Scientist: The target is the polymerase beta nucleotidyltransferase domain-containing protein from Candidatus Cloacimonetes bacterium HGW-Cloacimonetes-3.

Target sequence: MAESTTKYGIKAEYWTAILSILKSNPQVGEVILYGSRAKGNYKPGSDIDICLKGNELTQSDINSLITKLDELMLPWTIDLSGYNMITNADLIDHIERVGILL

Starting minibinder: SITVEPIETFTIKDEEGEEVTVGLFLITVENKDGEEVEIYVLVAVDNEEAIQEAIDFLEDILEDEGIPRRETKEVLRQLLKILEAQ

Backbone model:
Amino acid sequence: MAESTTKYGIKAEYWTAILSILKSNPQVGEVILYGSRAKGNYKPGSDIDICLKGNELTQSDINSLITKLDELMLPWTIDLSGYNMITNADLIDHIERVGILL
Amino acid sequence: SITVEPIETFTIKDEEGEEVTVGLFLITVENKDGEEVEIYVLVAVDNEEAIQEAIDFLEDILEDEGIPRRETKEVLRQLLKILEAQ
Repeated sequence: MAESTTKYGIKAEYWTAILSILKSNPQVGEVILYGSRAKGNYKPGSDIDICLKGNELTQSDINSLITKLDELMLPWTIDLSGYNMITNADLIDHIERVGILL
Repeated sequence: SITVEPIETFTIKDEEGEEVTVGLFLITVENKDGEEVEIYVLVAVDNEEAIQEAIDFLEDILEDEGIPRRETKEVLRQLLKILEAQ
């Protein structure tokens, strides 16, 4: 039986499934965790906030990945954003300060 | 229908003598045959690993009881929301 480990309040097997989907798109470069789980002040039901880097990523790419992630039927909401599409300077600053490369 | 009900909270000591807060929860859900399934689960509410073990336990037992994944997801979502309020 494989050992089960939890990182940022989420079991490693779930991270593996999430990352497998995200990396299936060749335009996806770095996968960055941010928000409460990256800061360490998350709660059991906190969202999973993920930012994707990739200069060629489009909103259509993001929407397609969201649909695939929804098929995992996980009990958390995954908030998926493309770094190149973020216009809010405070959000960019947050990601730069606390973002964790997955 | 799906119901996740907090029944009781109490304190126990772990092997090291530290106090652990434990919640007892009752999950009620109907299987595909319309039969009511009732599951009691104990969760150390401040412990990440215990919460994940409760998730794993519920996923396994609800699958064995023939509960569709959508309903299982909803049970887990409700439990996590209750634990967040703790």

All structures and binding outcomes here are computed predictions, not measurements.

The first variant is D56G+K73E. In the binder, D56 forms a salt bridge with target K11, and K73 rests against target M73 and L74. What happens?

Colleague: It is expected to be a weaker binder than the starting design, which remains the incumbent. No reliable bound arrangement emerges. Glycine cannot form the salt bridge and tends to destabilize helices, while K73E reverses a charge, so either could be responsible.

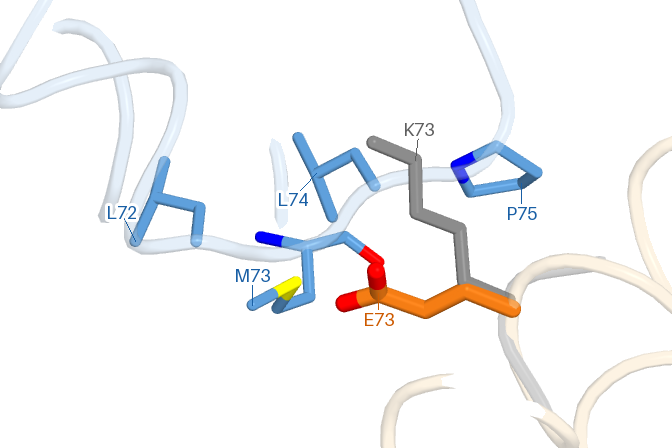
K73E near target M73 and L74, with the variant overlaid on the earlier pose, the old side chain gray, the new one orange and target residues blue. Only one of the repeated predictions is pictured each time, with dashes for its possible hydrogen bonds; the description keeps to bonds found in a majority of the models.

Scientist: What about I51Y+L83Q? The original residues, one on each binder helix, both touch target P44.

Colleague: This is also predicted to bind more weakly, with its placement uncertain. The proline ring may prefer compact nonpolar neighbors to a bulky tyrosine or polar glutamine.

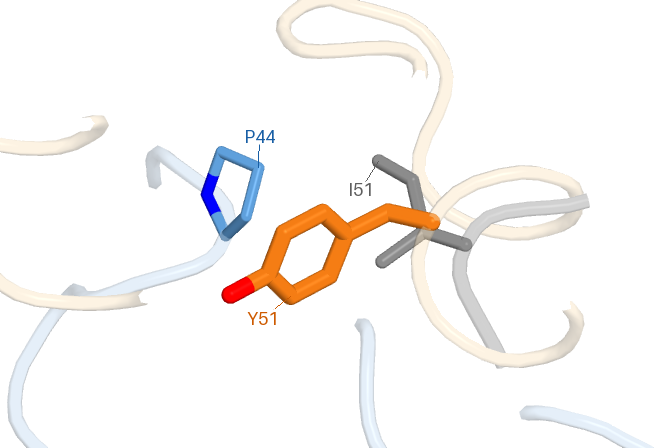
I51Y beside target P44.

Scientist: In E59K+R69P, E59 hydrogen-bonds to target Y14 and R69 leans on target M73. How does that fare?

Colleague: We expect a stronger binder, and it becomes the incumbent. Both new residues only graze those partners, while binder D56 gains a hydrogen bond to Y14. That exchange may help, though the contacts don't fully explain the gain.

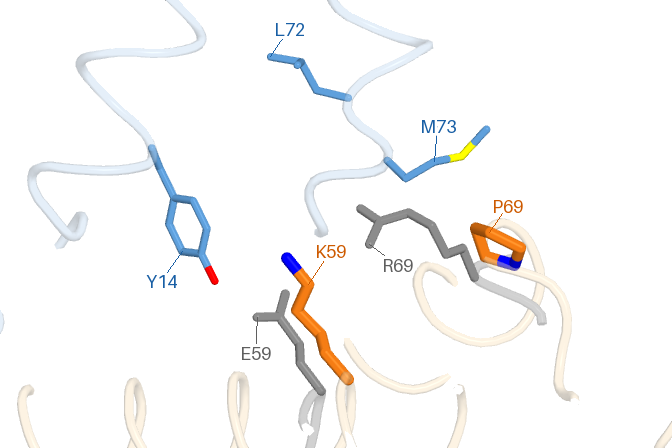
R69P and E59K with target M73 and Y14.

Scientist: On that background, consider E48M+L76F. E48 lies against target Y42 and hydrogen-bonds to it, and L76 contacts target P75.

Colleague: Predicted binding is much weaker, with no dependable docking. Methionine is a poor replacement for a hydrogen-bonding carboxylate, and phenylalanine may crowd P75.

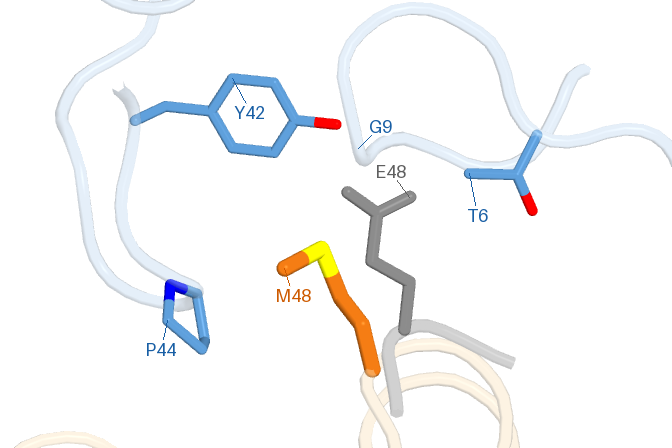
E48M among target T6, G9, Y42 and P44.

Scientist: And E48S+Q52Y? Alongside E48's bond to target Y42, Q52 touches target K11 and hydrogen-bonds to the backbone of target G9.

Colleague: The incumbent is expected to bind far more strongly than this variant, whose position is unresolved. Serine may be too short to reach Y42, and tyrosine too long to preserve the G9 bond.

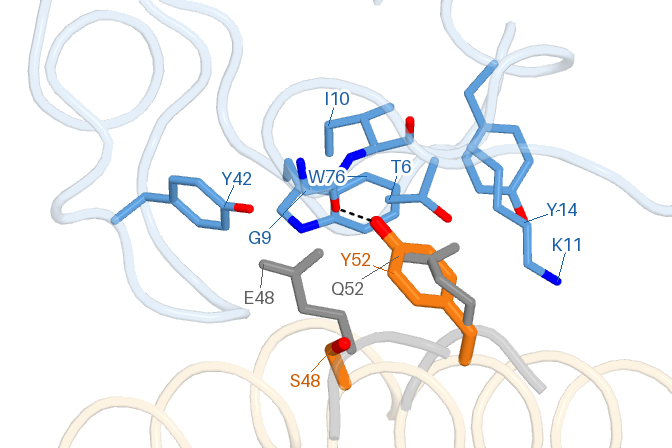
Q52Y and E48S near target G9, K11 and Y42.

Scientist: K73R+L80M keeps a positive charge and a nonpolar side chain. K73 meets target M73 and L74, while L80 sits against target P44, P75 and W76.

Colleague: It comes out as a much weaker binder in the prediction, without a trustworthy pose. Shape may matter here: methionine lacks leucine's branch, and arginine has a broader tip than lysine.

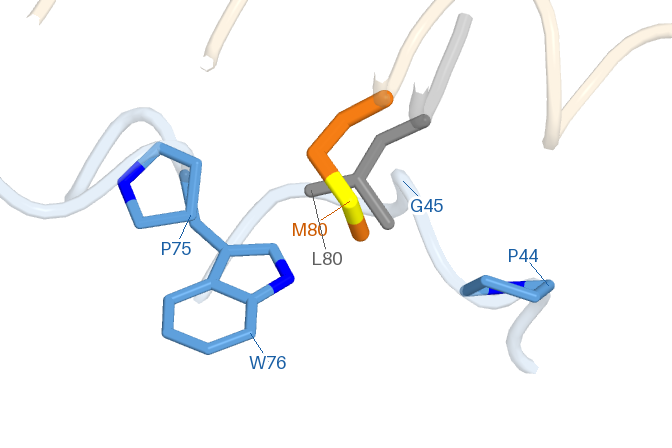
L80M with target P44, G45, P75 and W76.

Scientist: What does E48V+L83F do? It replaces the partners of target Y42 and P44.

Colleague: Again we expect a far weaker binder, and its contacts can't be assigned. Valine cannot make the side-chain hydrogen bond, and an aromatic ring may be too large beside P44.

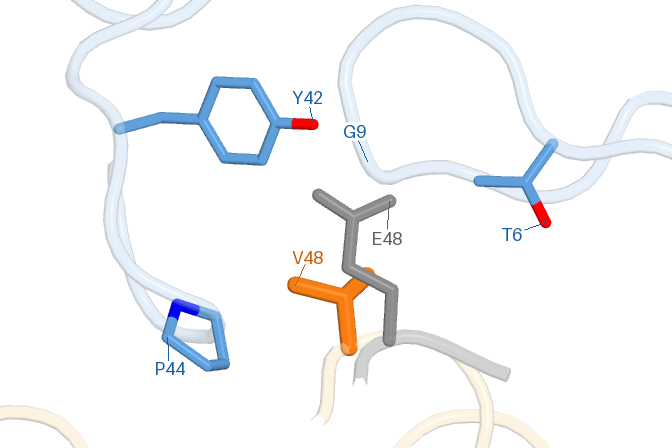
E48V near target T6, Y42 and P44.

Scientist: Take E48Q+E84H. E48 bonds to target Y42, and E84 lies along target K43.

Colleague: Expected binding drops sharply, and the complex is poorly defined. Glutamine retains glutamate's size and can hydrogen-bond, so charge may matter at 48. However, losing the acid beside K43 could also explain it.

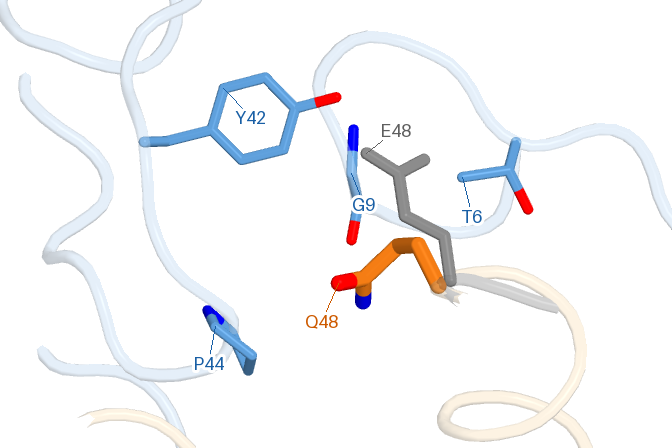
E48Q near target Y42 and P44, with the variant superimposed on the earlier pose.

Scientist: How about D56I+L76Y? D56 now links target K11 and Y14, and L76 touches target P75.

Colleague: That should be a much weaker binder, by prediction, with no settled pose. Isoleucine can make neither of D56's polar interactions, and tyrosine, like phenylalanine earlier, may be too bulky at 76.

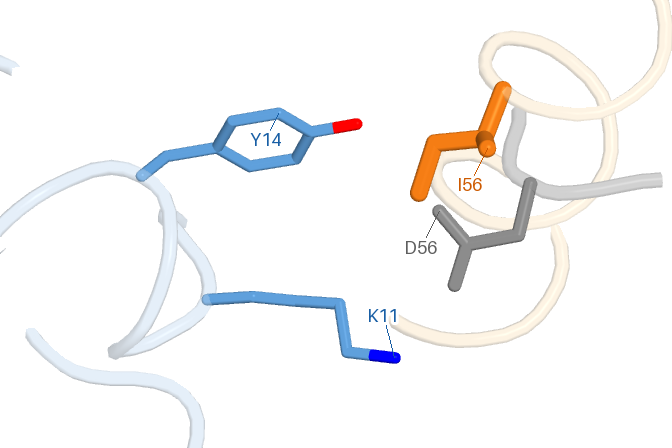
D56I beside target K11 and Y14.

Scientist: Then Q52I+K73Y, replacing the hydrogen-bond partner of target G9 and the lysine against target M73 and L74?

Colleague: Modelled binding is far weaker, and the placement is unreliable. Isoleucine has no side-chain donor for the G9 backbone, while tyrosine may fit poorly where a flexible lysine lay.

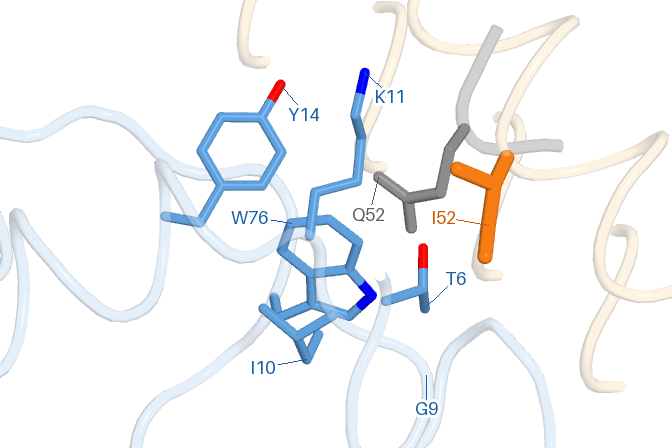
Q52I among target G9, I10, K11, Y14 and W76.

Scientist: Consider L76M+E84D. L76 contacts target P75, and E84 contacts target K43.

Colleague: This one is expected to be a much stronger binder and takes over as incumbent. M76 still meets P75. D84 keeps K43, adds contact with target G45 and hydrogen-bonds to its backbone, although binder I55 loses contact with target W76. The shorter acid plausibly fits this loop better, but both mutations arrived together.

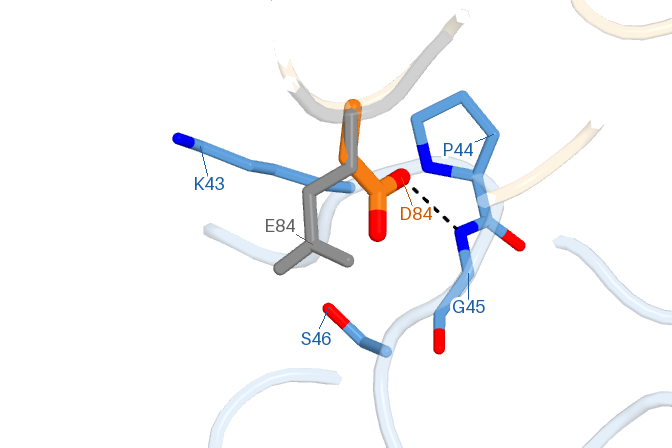
E84D against target K43, P44, G45 and S46.

Scientist: From there, what about K59S+P69D? K59 only brushes target Y14, and P69 now rests on target M73.

Colleague: It is expected to bind more weakly. S59 has no consistent target contact, and D69 hardly reaches M73. A carboxylate is probably a poorer neighbor for methionine than proline's nonpolar ring.

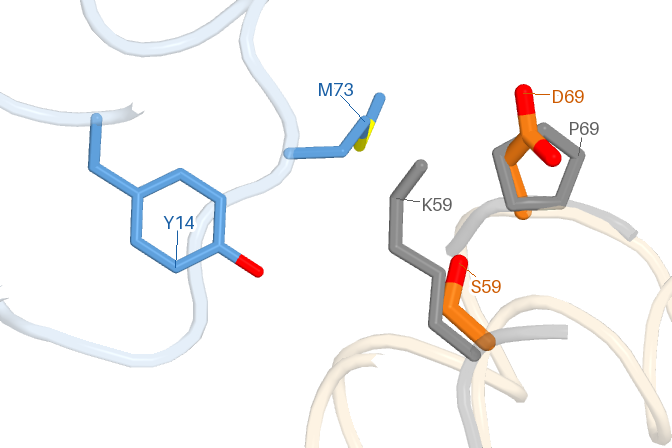
P69D and K59S with target M73 and Y14.

Scientist: And R70L+D84Y? R70 grazes target M73, while D84 touches target K43 and bonds to the G45 backbone.

Colleague: A far weaker binder is predicted, with no convincing docking. Tyrosine probably cannot reproduce the short acid's fit against the loop, though R70L may contribute.

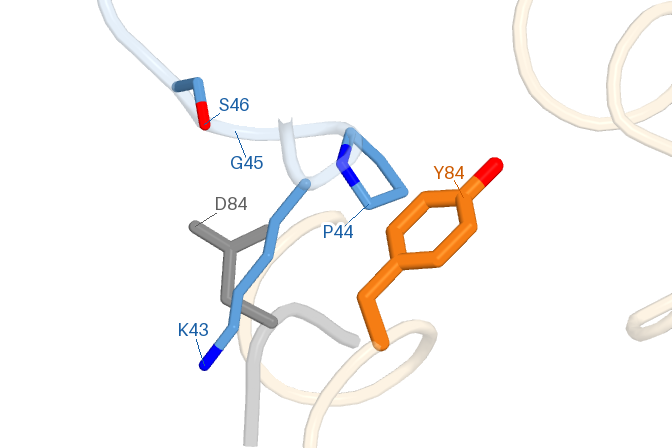
D84Y beside target K43, P44, G45 and S46.

Scientist: D56E+L80F enlarges two residues. D56 engages target K11 and Y14, and L80 meets target P44, P75 and W76.

Colleague: Expected binding is much weaker, though this variant does have a defined pose. E56 keeps the Y14 bond and touches K11, but loses the salt bridge and lies near negatively charged target E13. F80 keeps leucine's partners and adds G45, while binder D84 gains a backbone hydrogen bond to K43. The added contacts apparently don't offset the lost charge pairing or possible crowding.

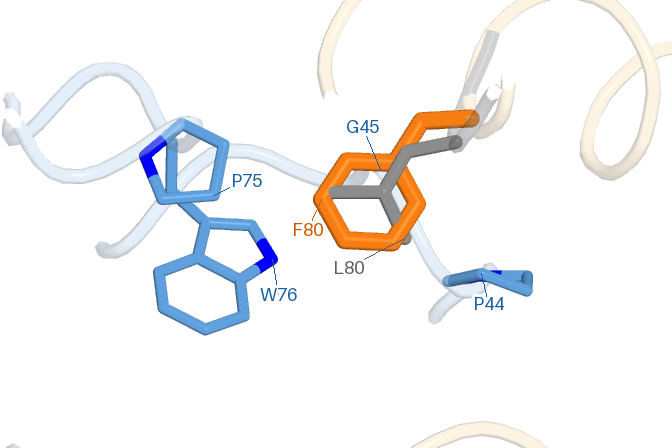
L80F among target P44, G45, P75 and W76.

Scientist: What of L80E+L83I? Both leucines touch target P44, and L80 also reaches P75 and W76.

Colleague: The prediction is a far weaker binder whose position is unclear. Glutamate would put a charge against nonpolar rings, and isoleucine branches closer to the backbone, which may disturb the fit.

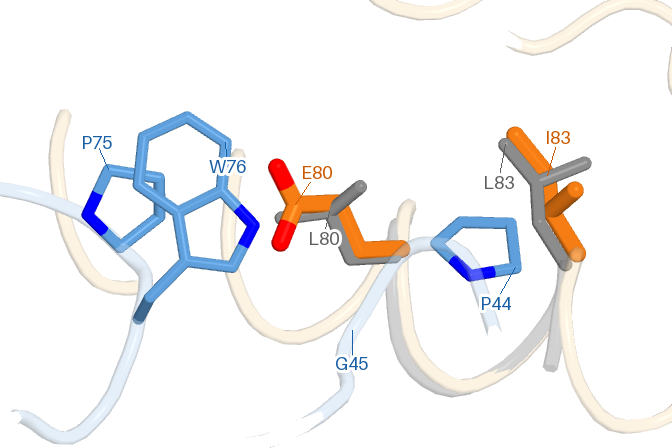
L80E and L83I near target P44, P75 and W76, with the variant overlaid on the earlier pose.

Scientist: And Q52H+M76L? Q52 bonds to target G9 and now touches target K11 and W76. Binder M76, which contacts target P75, returns to leucine.

Colleague: We expect a stronger binder, so it becomes the incumbent. H52 keeps glutamine's contacts and adds target I10 and Y14. L76 still meets P75, binder I55 regains target W76, and binder L80 picks up G45. Histidine seems to combine a hydrogen-bond donor with a compact ring, though the restored leucine may share the credit.

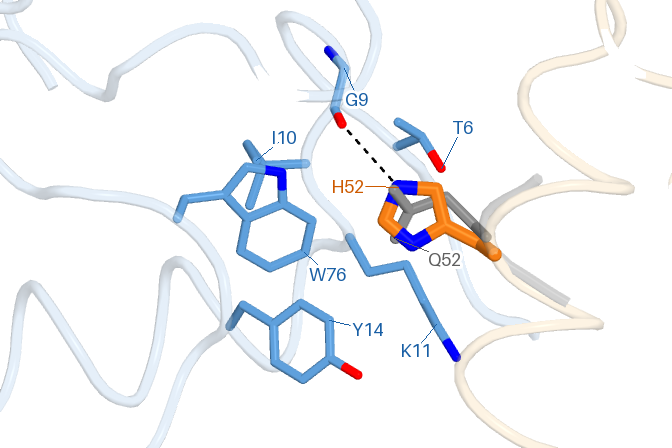
Q52H among target G9, I10, K11, Y14 and W76.

Scientist: Which design is best overall?

Colleague: That one, carrying Q52H+E59K+R69P+E84D. It is expected to be a much stronger binder than the start, and its interface is predicted with confidence.

Its sequence is: SITVEPIETFTIKDEEGEEVTVGLFLITVENKDGEEVEIYVLVAVDNEEAIHEAIDFLKDILEDEGIPPRETKEVLRQLLKILDAQ

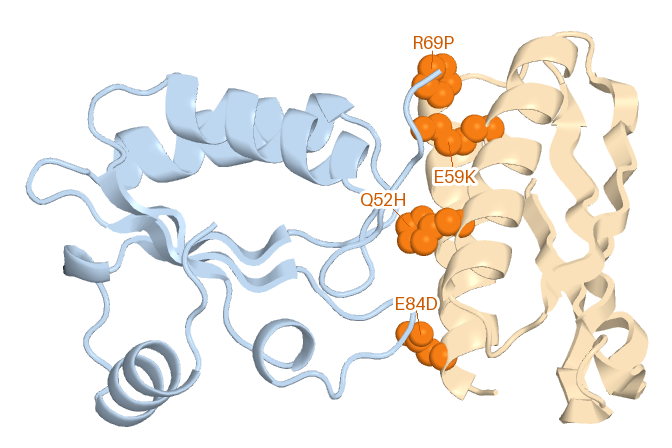
The final complex, with the target pale blue, the binder pale orange and side chains that differ from the start as orange spheres.

Scientist: So what does this target want from a binder?

Colleague: The predictions favor an aliphatic core against the target's P44, P75 and W76, supplied by binder I51, I55, L76, L80 and L83. Methionine is also tolerated at 76.

Around that core, they favor polar side chains of the right reach: E48 for target Y42, H52 for the G9 backbone and its neighbors, D56 for K11 and Y14 despite nearby E13, and D84 for K43 and the G45 backbone. Binder K73 and R70 cover target M73, and the K59 and P69 pair is favored despite little direct contact.

Variants that put aromatics or a charge in the core, replace E48, D56 or K73, or place a ring at 84 all have weaker predicted binding. Because every mutation came with a partner, these are patterns to avoid rather than verdicts on single residues.